The starting design was a nanobody (VHH) set against a mostly helical patch of its target, a transcriptional regulator of the ArsC-related family. All structures and effects on binding described here were predicted by computation, and none was measured in the laboratory.

Target sequence: MKYLFLQYPKCSTCKKAKKWLNENNISYDSRHIVEENPTVEELSKWIEKSGLPIKRFFNTSGIKYREMGLKDKLSEMSEKEQIQLLSTDGMLVKRPIIVGEERVLVGFKEVDWEELKNI

Starting nanobody: QVQLQESGGGLVQAGGSLRLSCAASGYTGDFYFLAWYRQAPGKEREFVAAIFGSYITLYADSVKGRFTISRDNAKNTVYLQMNSLKPEDTAVYYCAAMDASPTRSNYYWGQGTQVTVSS

Predicted structure:
């Protein structure tokens, strides 16, 4: 039906994903991942739907991830604590994210996003 | 009205110590994320330390081993013990907190307290 597309507008990967969605006539609502950052409840549901490890939701190449020294600390945290940490700052969250009824995809990989055409 | 008030700033010689406090008023719930940030003149605000839940602590690399964050859960108060202070620690220090709402996290900021470290 209609997807939720979380993006950071200045991110080149997000721009590529948006262009791809438009070219393939996929309906979506856009959401700014920093100004309207994900909540604990949203992240919990999205992680479950994605089938991915929680670490895939962290922007591990980001400045905030490095500043907070998270590389060596995530393994000491429970899943609940990691989700709570992600909810504190949208710059910690990997982008783009596309959220559908049945699927959540994190990061733009064209081969992975092809499945959105069949829904 | 939730308000965060920092205290304990001041002028100190290099190598000295200060202890910052941040007290919350107008809030009866729990904060699950309590943090200190700082901003030097002409620079962006940067992360210093955070306490997550009761015992998970995060530190910026520049302060590890010198600064210690702690909290008093009964009073919703967070502390920052700053030892071996350096002139580059000179900044306005801000307290930040997030409440535990699962559907919409509220972020609160204090007004800041000046720390000046002289040579």
């Amino acid at each position: 039906m209609k997807y939720l597309f979380l993006q950071y507008p200045k991110c080149s990967t997000c721009k590529k994903a948006k262009k791809w969605l438009n070219e393939n006539n996929i309906s979506y609502d856009s959401r700014h991942i920093v100004e309207e950052n994900p909540t604990v409840e949203e992240l919990s549901k999205w992680i479950e739907k994605s089938g991915l490890p929680i670490k895939r939701f962290f922007n591990t190449s980001g400045i905030k991830y490095r500043e907070m020294g998270l590389k060596d600390k995530l393994s000491e945290m429970s899943e609940k604590e990691q989700i709570q940490l992600l909810s504190t700052d949208g710059m910690l969250v990997k982008r783009p994210i596309i959220v559908g009824e049945e699927r959540v995809l994190v990061g733009f990989k064209e081969v992975d996003w092809e499945e959105l055409k069949n829904i | 009205q939730v308000q965060l008030q920092e205290s304990g700033g001041g002028l100190v010689q290099a190598g000295g110590s200060l202890r910052l406090s941040c007290a919350a008023s107008g809030y009866t719930g729990d904060f699950y994320f309590l943090a200190w940030y700082r901003q030097a003149p002409g620079k962006e605000r940067e992360f210093v330390a955070a306490i997550f839940g009761s015992y998970i602590t995060l530190y910026a690399d520049s302060v590890k081993g010198r600064f210690t964050i702690s909290r008093d859960n009964a009073k919703n108060t967070v502390y920052l013990q700053m030892n071996s202070l350096k002139p580059e620690d000179t900044a306005v220090y801000y307290c930040a907190a997030m409440d535990a709402s699962p559907t919409r996290s509220n972020y609160y900021w204090g007004q800041g307290t000046q720390v000046t470290v002289s040579s």

Residues are numbered sequentially along each chain, not by an antibody scheme. In the binder's CDR1, Tyr32 lay against target Gln84 and hydrogen-bonded to Ser87, while binder Phe33 joined Met98 and Tyr107 of CDR3 around target Thr88. In CDR2, Phe52 covered target Glu81 and Leu85, Ile56 also met Glu81, Leu58 rested on target Leu70 and Lys73, and the Thr57 backbone hydrogen-bonded to that lysine. Framework Phe47 touched target Met68, and Pro102 of CDR3 shared a backbone hydrogen bond with target Glu41.

Each candidate was built on the best design so far, the incumbent, and compared with it.

## Candidate 1

Y32S in CDR1 and F52H in CDR2 were together predicted to weaken binding greatly, and the candidate could not be placed reliably on the target. Serine removed the ring that had lain on target Gln84, and histidine put a more polar ring where phenylalanine had covered target Leu85. Lost nonpolar packing at either position was a plausible cause.

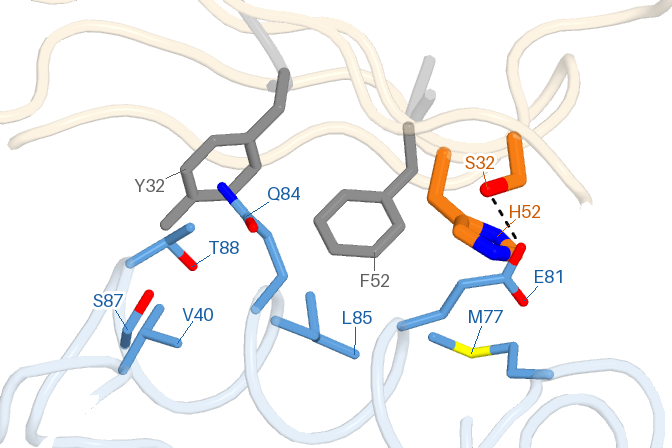
F52H and Y32S near target Glu81, Gln84, Leu85 and Ser87, with old side chains gray, new ones orange and target residues blue. Each close-up shows one of several predicted models, with close polar atoms joined by dashes; some don't hold up in repeat predictions, and the text doesn't count them.

## Candidate 2

Pairing F52R with T103N in CDR3 gave what was expected to be a much weaker binder, with no dependable pose. Arginine might have paired with target Glu81, but it also brought a charge toward the nonpolar Leu85. Binder Thr103 had only grazed target Thr39 and Glu41, making position 52 the likelier culprit.

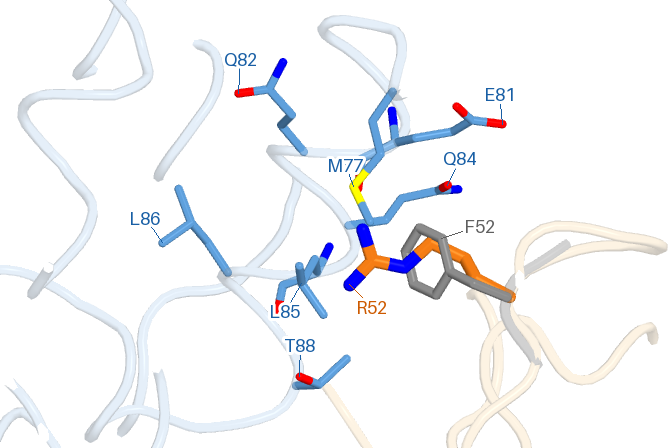
F52R, overlaid on the earlier pose, near target Met77, Glu81 and Leu85.

## Candidate 3

T57Q in CDR2 and M98S in CDR3 left predicted binding about the same and were not kept. Binder Gln57 lost the backbone hydrogen bond to target Lys73, while Ser98 still met target Thr88, suggesting that a long side chain was unnecessary there. Elsewhere, binder Phe33 and Phe47 gained packing on target Leu85 and Glu67 respectively, but binder Glu46 came close to the like charge of Glu67.

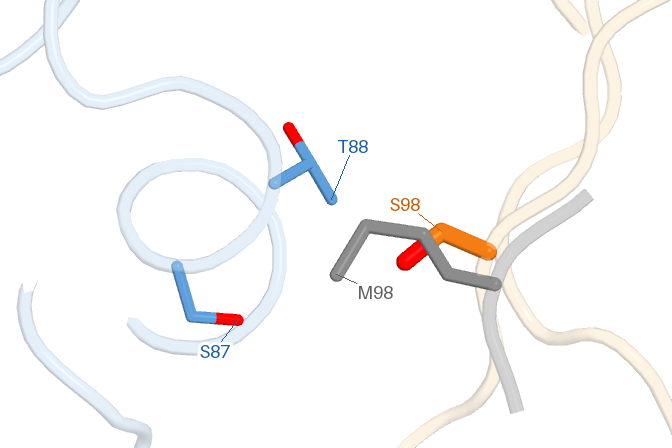
M98S beside target Ser87 and Thr88.

## Candidate 4

F33I, L58Y and T103Q, one edit in each CDR, were predicted to weaken binding sharply. No trustworthy pose emerged. Isoleucine took away the ring that had met target Thr88, and tyrosine added bulk and a hydroxyl where leucine had fitted against target Leu70 and Lys73. Their effects could not be separated.

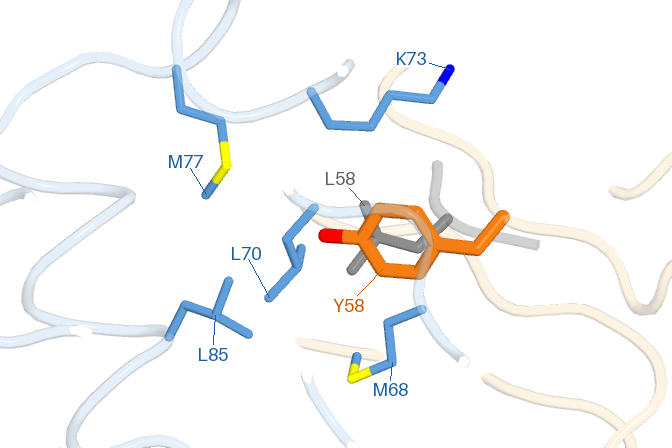
L58Y among target Met68, Leu70, Lys73 and Met77.

## Candidate 5

With F52W and I56L, both in CDR2, the nanobody was expected to be a far weaker binder, and its placement was uncertain. Both original residues had leaned on target Glu81. The replacements were still hydrophobic, so the trouble probably lay in shape, either the larger ring or the shifted branch point.

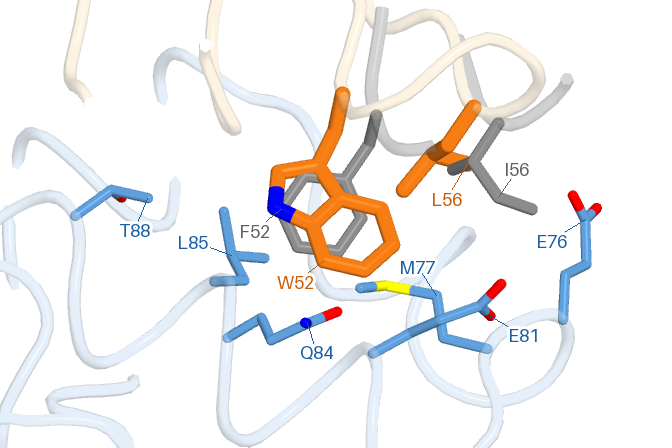
F52W and I56L near target Met77, Glu81 and Leu85.

## Candidate 6

L58Y returned alongside T103E, and binding was predicted to weaken greatly, again without a reliable pose. A second loss with tyrosine suggested that the site by target Leu70 and Lys73 preferred leucine. However, binder Glu103 could also have been repelled by target Glu41.

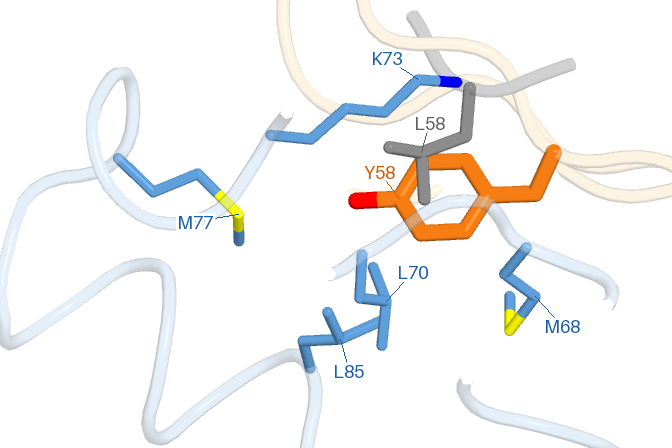
L58Y facing target Leu70 and Lys73, with Met68 and Met77 nearby.

## Candidate 7

Y32F in CDR1 and P102E in CDR3 were predicted to strengthen binding, and this candidate replaced the starting design as incumbent. Without its hydroxyl, binder Phe32 gave up the hydrogen bond to target Ser87 but lay against both Gln84 and Thr88. Binder Glu102 only brushed the target and lacked proline's backbone bond to Glu41, while binder Ser54 gained hydrogen bonds to target Glu81. The new contacts apparently outweighed the lost ones.

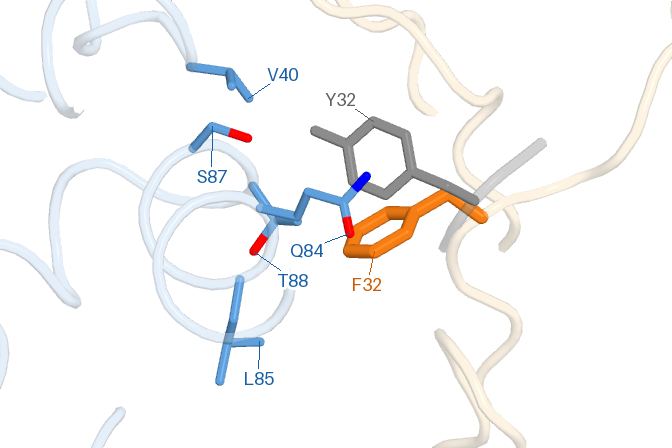
Y32F beside target Gln84, Ser87 and Thr88.

## Candidate 8

The candidate carrying F32T and T57W was expected to be a weaker binder. Binder Thr32 still met target Gln84 but no longer reached Thr88, and the bonds from binder Ser54 to target Glu81 disappeared. Trp57 preserved the backbone bond to target Lys73. Taken with Y32S, this suggested that position 32 needed the reach of a ring.

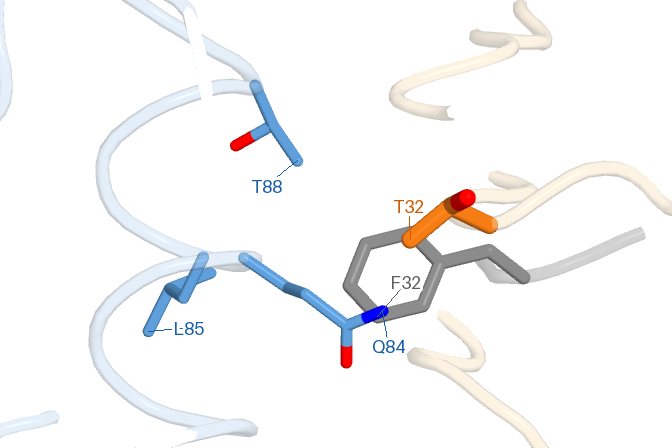
F32T beside target Gln84, Leu85 and Thr88.

## Candidate 9

F33K and T57D put charges into CDR1 and CDR2 and were predicted to weaken binding severely. The complex could not be modelled with confidence. In the incumbent, binder Phe33 rested on target Met68, a nonpolar partner probably ill suited to lysine, although the aspartate may have contributed too.

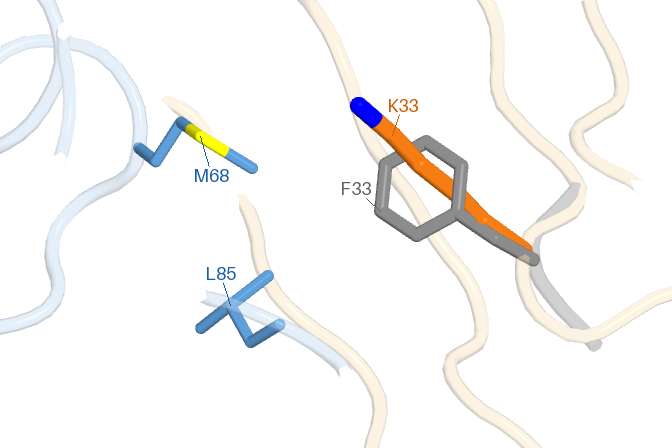
F33K, overlaid on the earlier pose, near target Met68 and Leu85.

## Candidate 10

Two CDR3 edits, A100V and Y107H, were predicted to strengthen binding greatly, and both were carried forward. Binder Ala100 had made no lasting contact, whereas valine reached target Gln84. His107 hydrogen-bonded to the backbone of target Thr88, a residue that tyrosine had only skimmed. Binder Phe32 and Phe33 also settled onto target Leu85, and binder Glu102 gained a backbone bond with target Val40, so the pair seemed to seat both loops more closely.

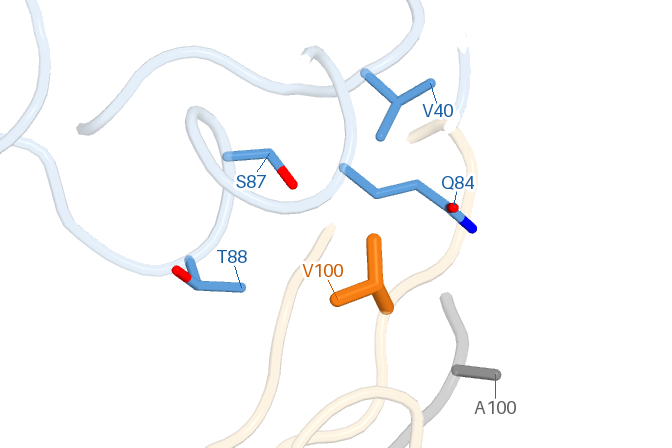
A100V near target Val40, Gln84 and Ser87.

## Candidate 11

F52I and G53N, neighbours in CDR2, yielded what was expected to be a stronger binder, which became the incumbent. Ile52 only lightly touched target Met77 and Leu85, where phenylalanine had packed, but Asn53 hydrogen-bonded to target Glu81. That glutamate also exchanged its bonds with binder Ser54 for one with Tyr55 and gained packing from binder Phe32. An amide donor suits a carboxylate, and this rearrangement may have more than repaid the lost ring.

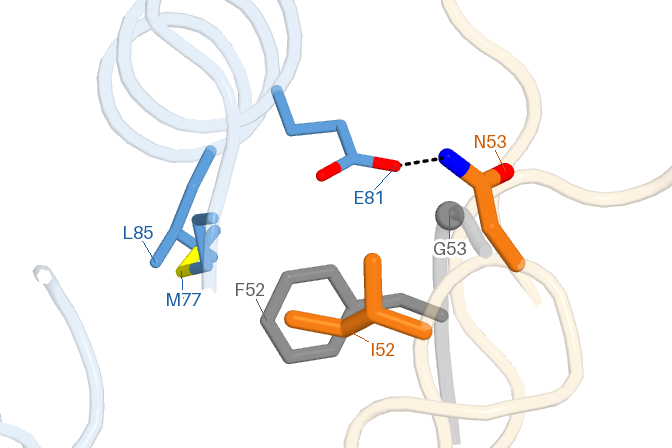
F52I and G53N beside target Met77, Glu81 and Leu85.

## Candidate 12

Y59Q in CDR2 with V100Y in CDR3 was predicted to weaken binding markedly. Binder position 59 was marginal to the interface before and after. Tyr100 added packing on target Val40 and a hydrogen bond to Gln84, yet the backbone bond between binder Glu102 and target Val40 was lost. The large ring may have pushed CDR3 out of position.

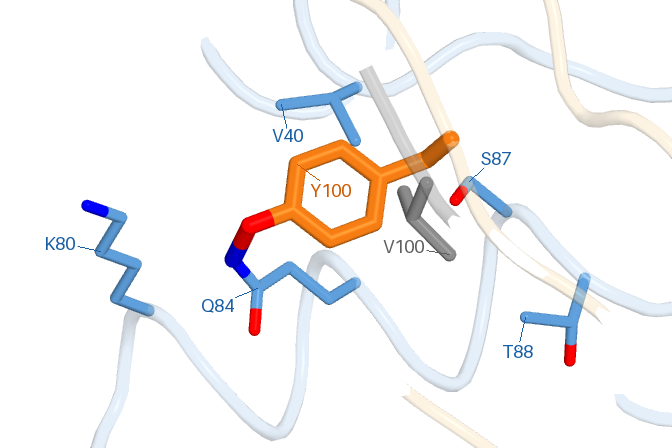
V100Y among target Val40, Lys80, Gln84 and Ser87.

## Candidate 13

Combining S54D and Y55R in CDR2 with S105P in CDR3 was expected to make a weaker binder. Arg55 replaced tyrosine's hydrogen bond and packing on target Glu81 with a salt bridge, and also bonded to the target Glu76 backbone. Asp54, like the serine before it, had no stable contact. Pro105 touched target Thr88 but lost serine's bond to the Ser87 backbone, and binder Glu102 lost its bond to target Val40. A rigid proline in CDR3, or an added negative charge near an acidic patch, could have been responsible.

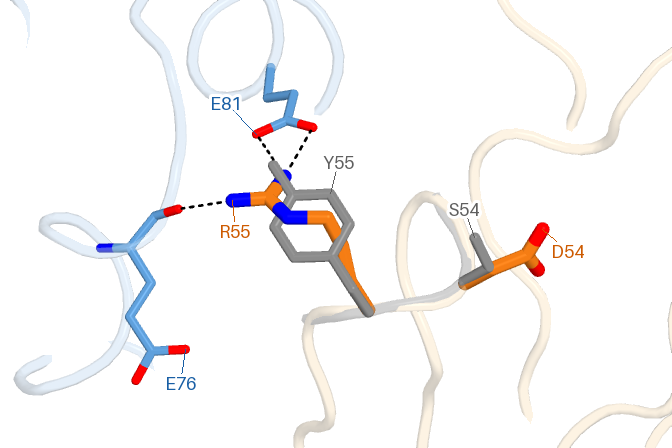
Y55R and S54D with target Glu76 and Glu81.

## Candidate 14

Y55R was tried again, now with I56V and M98I, and the combination was predicted to strengthen binding. It became the incumbent. Binder Arg55 made the same links to target Glu81 and Glu76, Val56 lay against target Glu76 as well as Met77, and Ile98 kept methionine's contact with target Thr88. Binder Ile52 closed onto Met77, although contacts from binder Leu58 to target Met68 and from Ser105 to target Ser87 were lost. The result suggested that arginine had not been the problem in candidate 13.

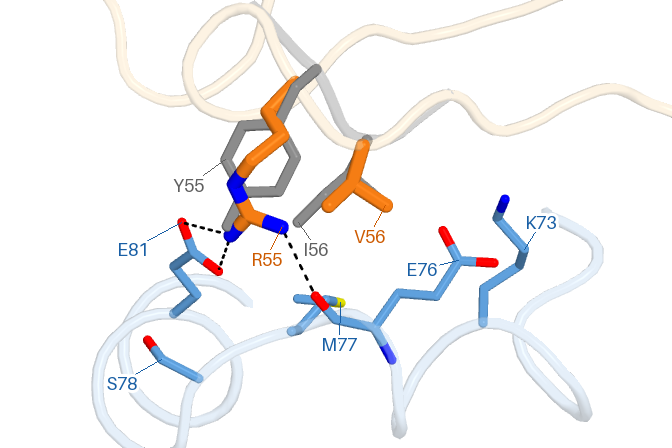
Y55R and I56V near target Glu76, Met77 and Glu81.

## Candidate 15

T57P and S105A made no appreciable difference to predicted binding, so the incumbent stayed. Binder Pro57 retained the backbone bond to target Lys73, presumably through its carbonyl, since proline has no amide hydrogen. Ala105 only skimmed target Ser87 and Thr88, as serine had.

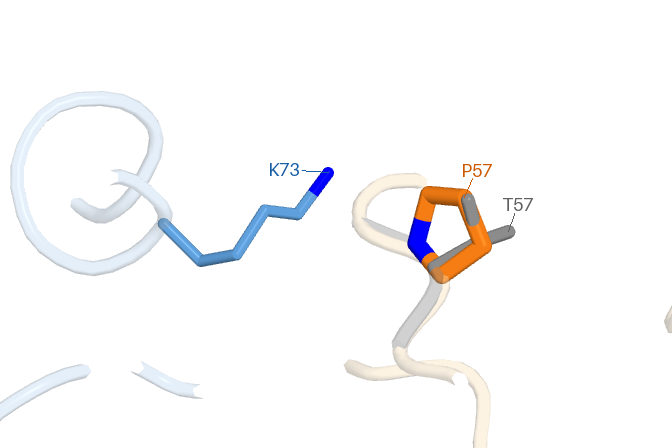
T57P beside target Lys73.

## Candidate 16

With F33E, S54D and S105A, the nanobody was expected to bind about as well as the incumbent, which was retained. Glu33 largely gave up phenylalanine's packing on target Met68 and Leu85, while the other two positions remained peripheral. Framework Tyr37 gained a hydrogen bond to target Lys64, and Phe47 met target Glu67, perhaps compensating. The contacts did not settle why glutamate was tolerated when earlier candidates with isoleucine or lysine here fared poorly.

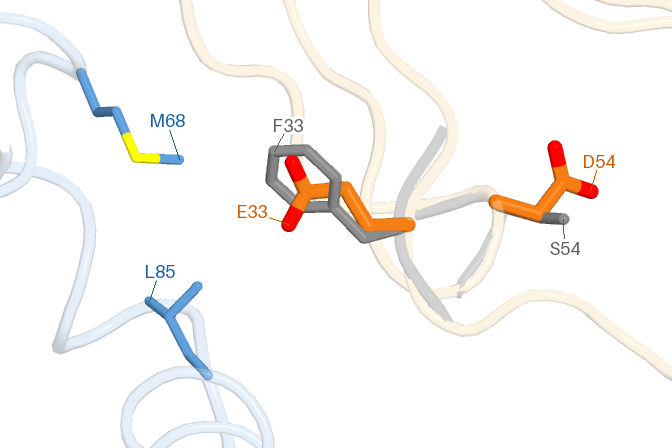
F33E and S54D, shown with target Met68 and Leu85.

## Candidate 17

N53Y, L58W and V100W introduced three large aromatics and were predicted to weaken binding greatly. Binder Tyr53 bonded to target Gln84 instead of Glu81. Trp58 spread over target Met68, Gly69, Leu70, Lys73 and Met77, and Trp100 over target Val40, Gln84 and Ser87. Meanwhile binder Glu102 lost its backbone bonds to target Val40 and Glu41, and binder Phe33 left Leu85. The added bulk probably gained local contact at the expense of overall fit.

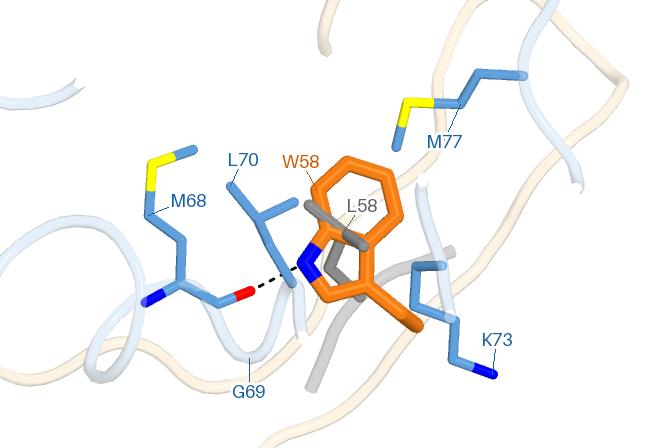
L58W against target Met68, Gly69, Leu70, Lys73 and Met77.

## Candidate 18

V100T and S105H, both in CDR3, were expected to give a weaker binder and were dropped. His105 gained packing on target Ser87 and Thr88 and a hydrogen bond to the serine. Thr100, however, scarcely reached target Gln84, and binder Glu102 lost its backbone bond to target Glu41. Threonine is about the size of valine, so its polarity may have mattered, though the histidine could also have shifted the loop.

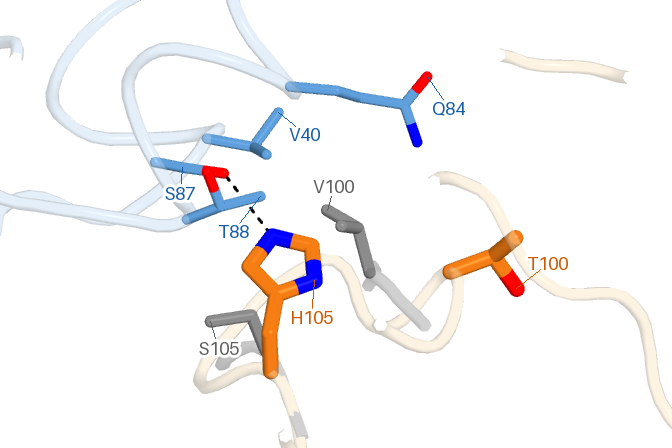
S105H and V100T near target Val40, Gln84, Ser87 and Thr88.

## The resulting design

Candidate 14 was the best overall and was expected to be a much stronger binder than the starting design, with a confidently modelled interface. It carried Y32F, F52I, G53N, Y55R, I56V, M98I, A100V, P102E and Y107H.

Final nanobody: QVQLQESGGGLVQAGGSLRLSCAASGYTGDFFFLAWYRQAPGKEREFVAAIINSRVTLYADSVKGRFTISRDNAKNTVYLQMNSLKPEDTAVYYCAAIDVSETRSNHYWGQGTQVTVSS

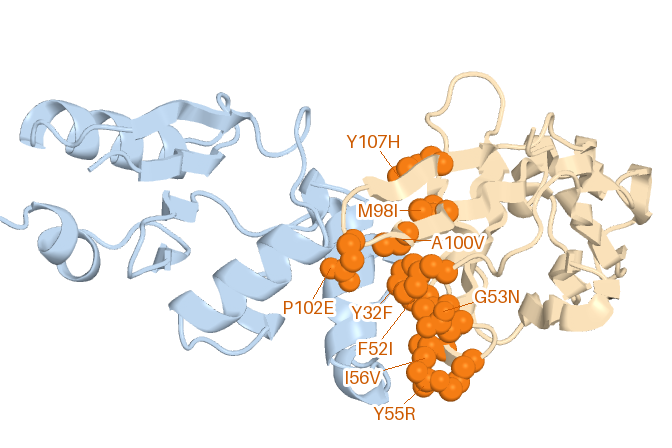
The whole final complex, with the target pale blue, the binder pale orange and side chains that differ from the start as orange spheres.

## What the target wanted

Edits always came in groups, so preferences at single positions remained inferences. The predictions favored a nonpolar core of well-fitted side chains: phenylalanine at binder position 32 across target Glu81, Gln84, Leu85 and Thr88, isoleucine and valine at 52 and 56 on target Met77, leucine at 58 on target Leu70 and Lys73, and valine at 100 on Gln84. Binder Phe33 and Phe47 covered target Met68, and Ile98 met Thr88.

Around that core, they favored a hydrogen-bond donor at 53 and a positive charge at 55 facing target Glu81, and histidine at 107 bonding to the Thr88 backbone. Binder positions 57 and 102 worked through their backbones, holding target Lys73 on one side and Val40 and Glu41 on the other.

The predictions went against candidates with small polar residues at 32, histidine, arginine or tryptophan at 52, or large aromatics at 58 or 100. Once CDR3 had settled against target Val40, every candidate that broke a backbone bond from binder Glu102 was predicted to bind more weakly, whatever contacts it added.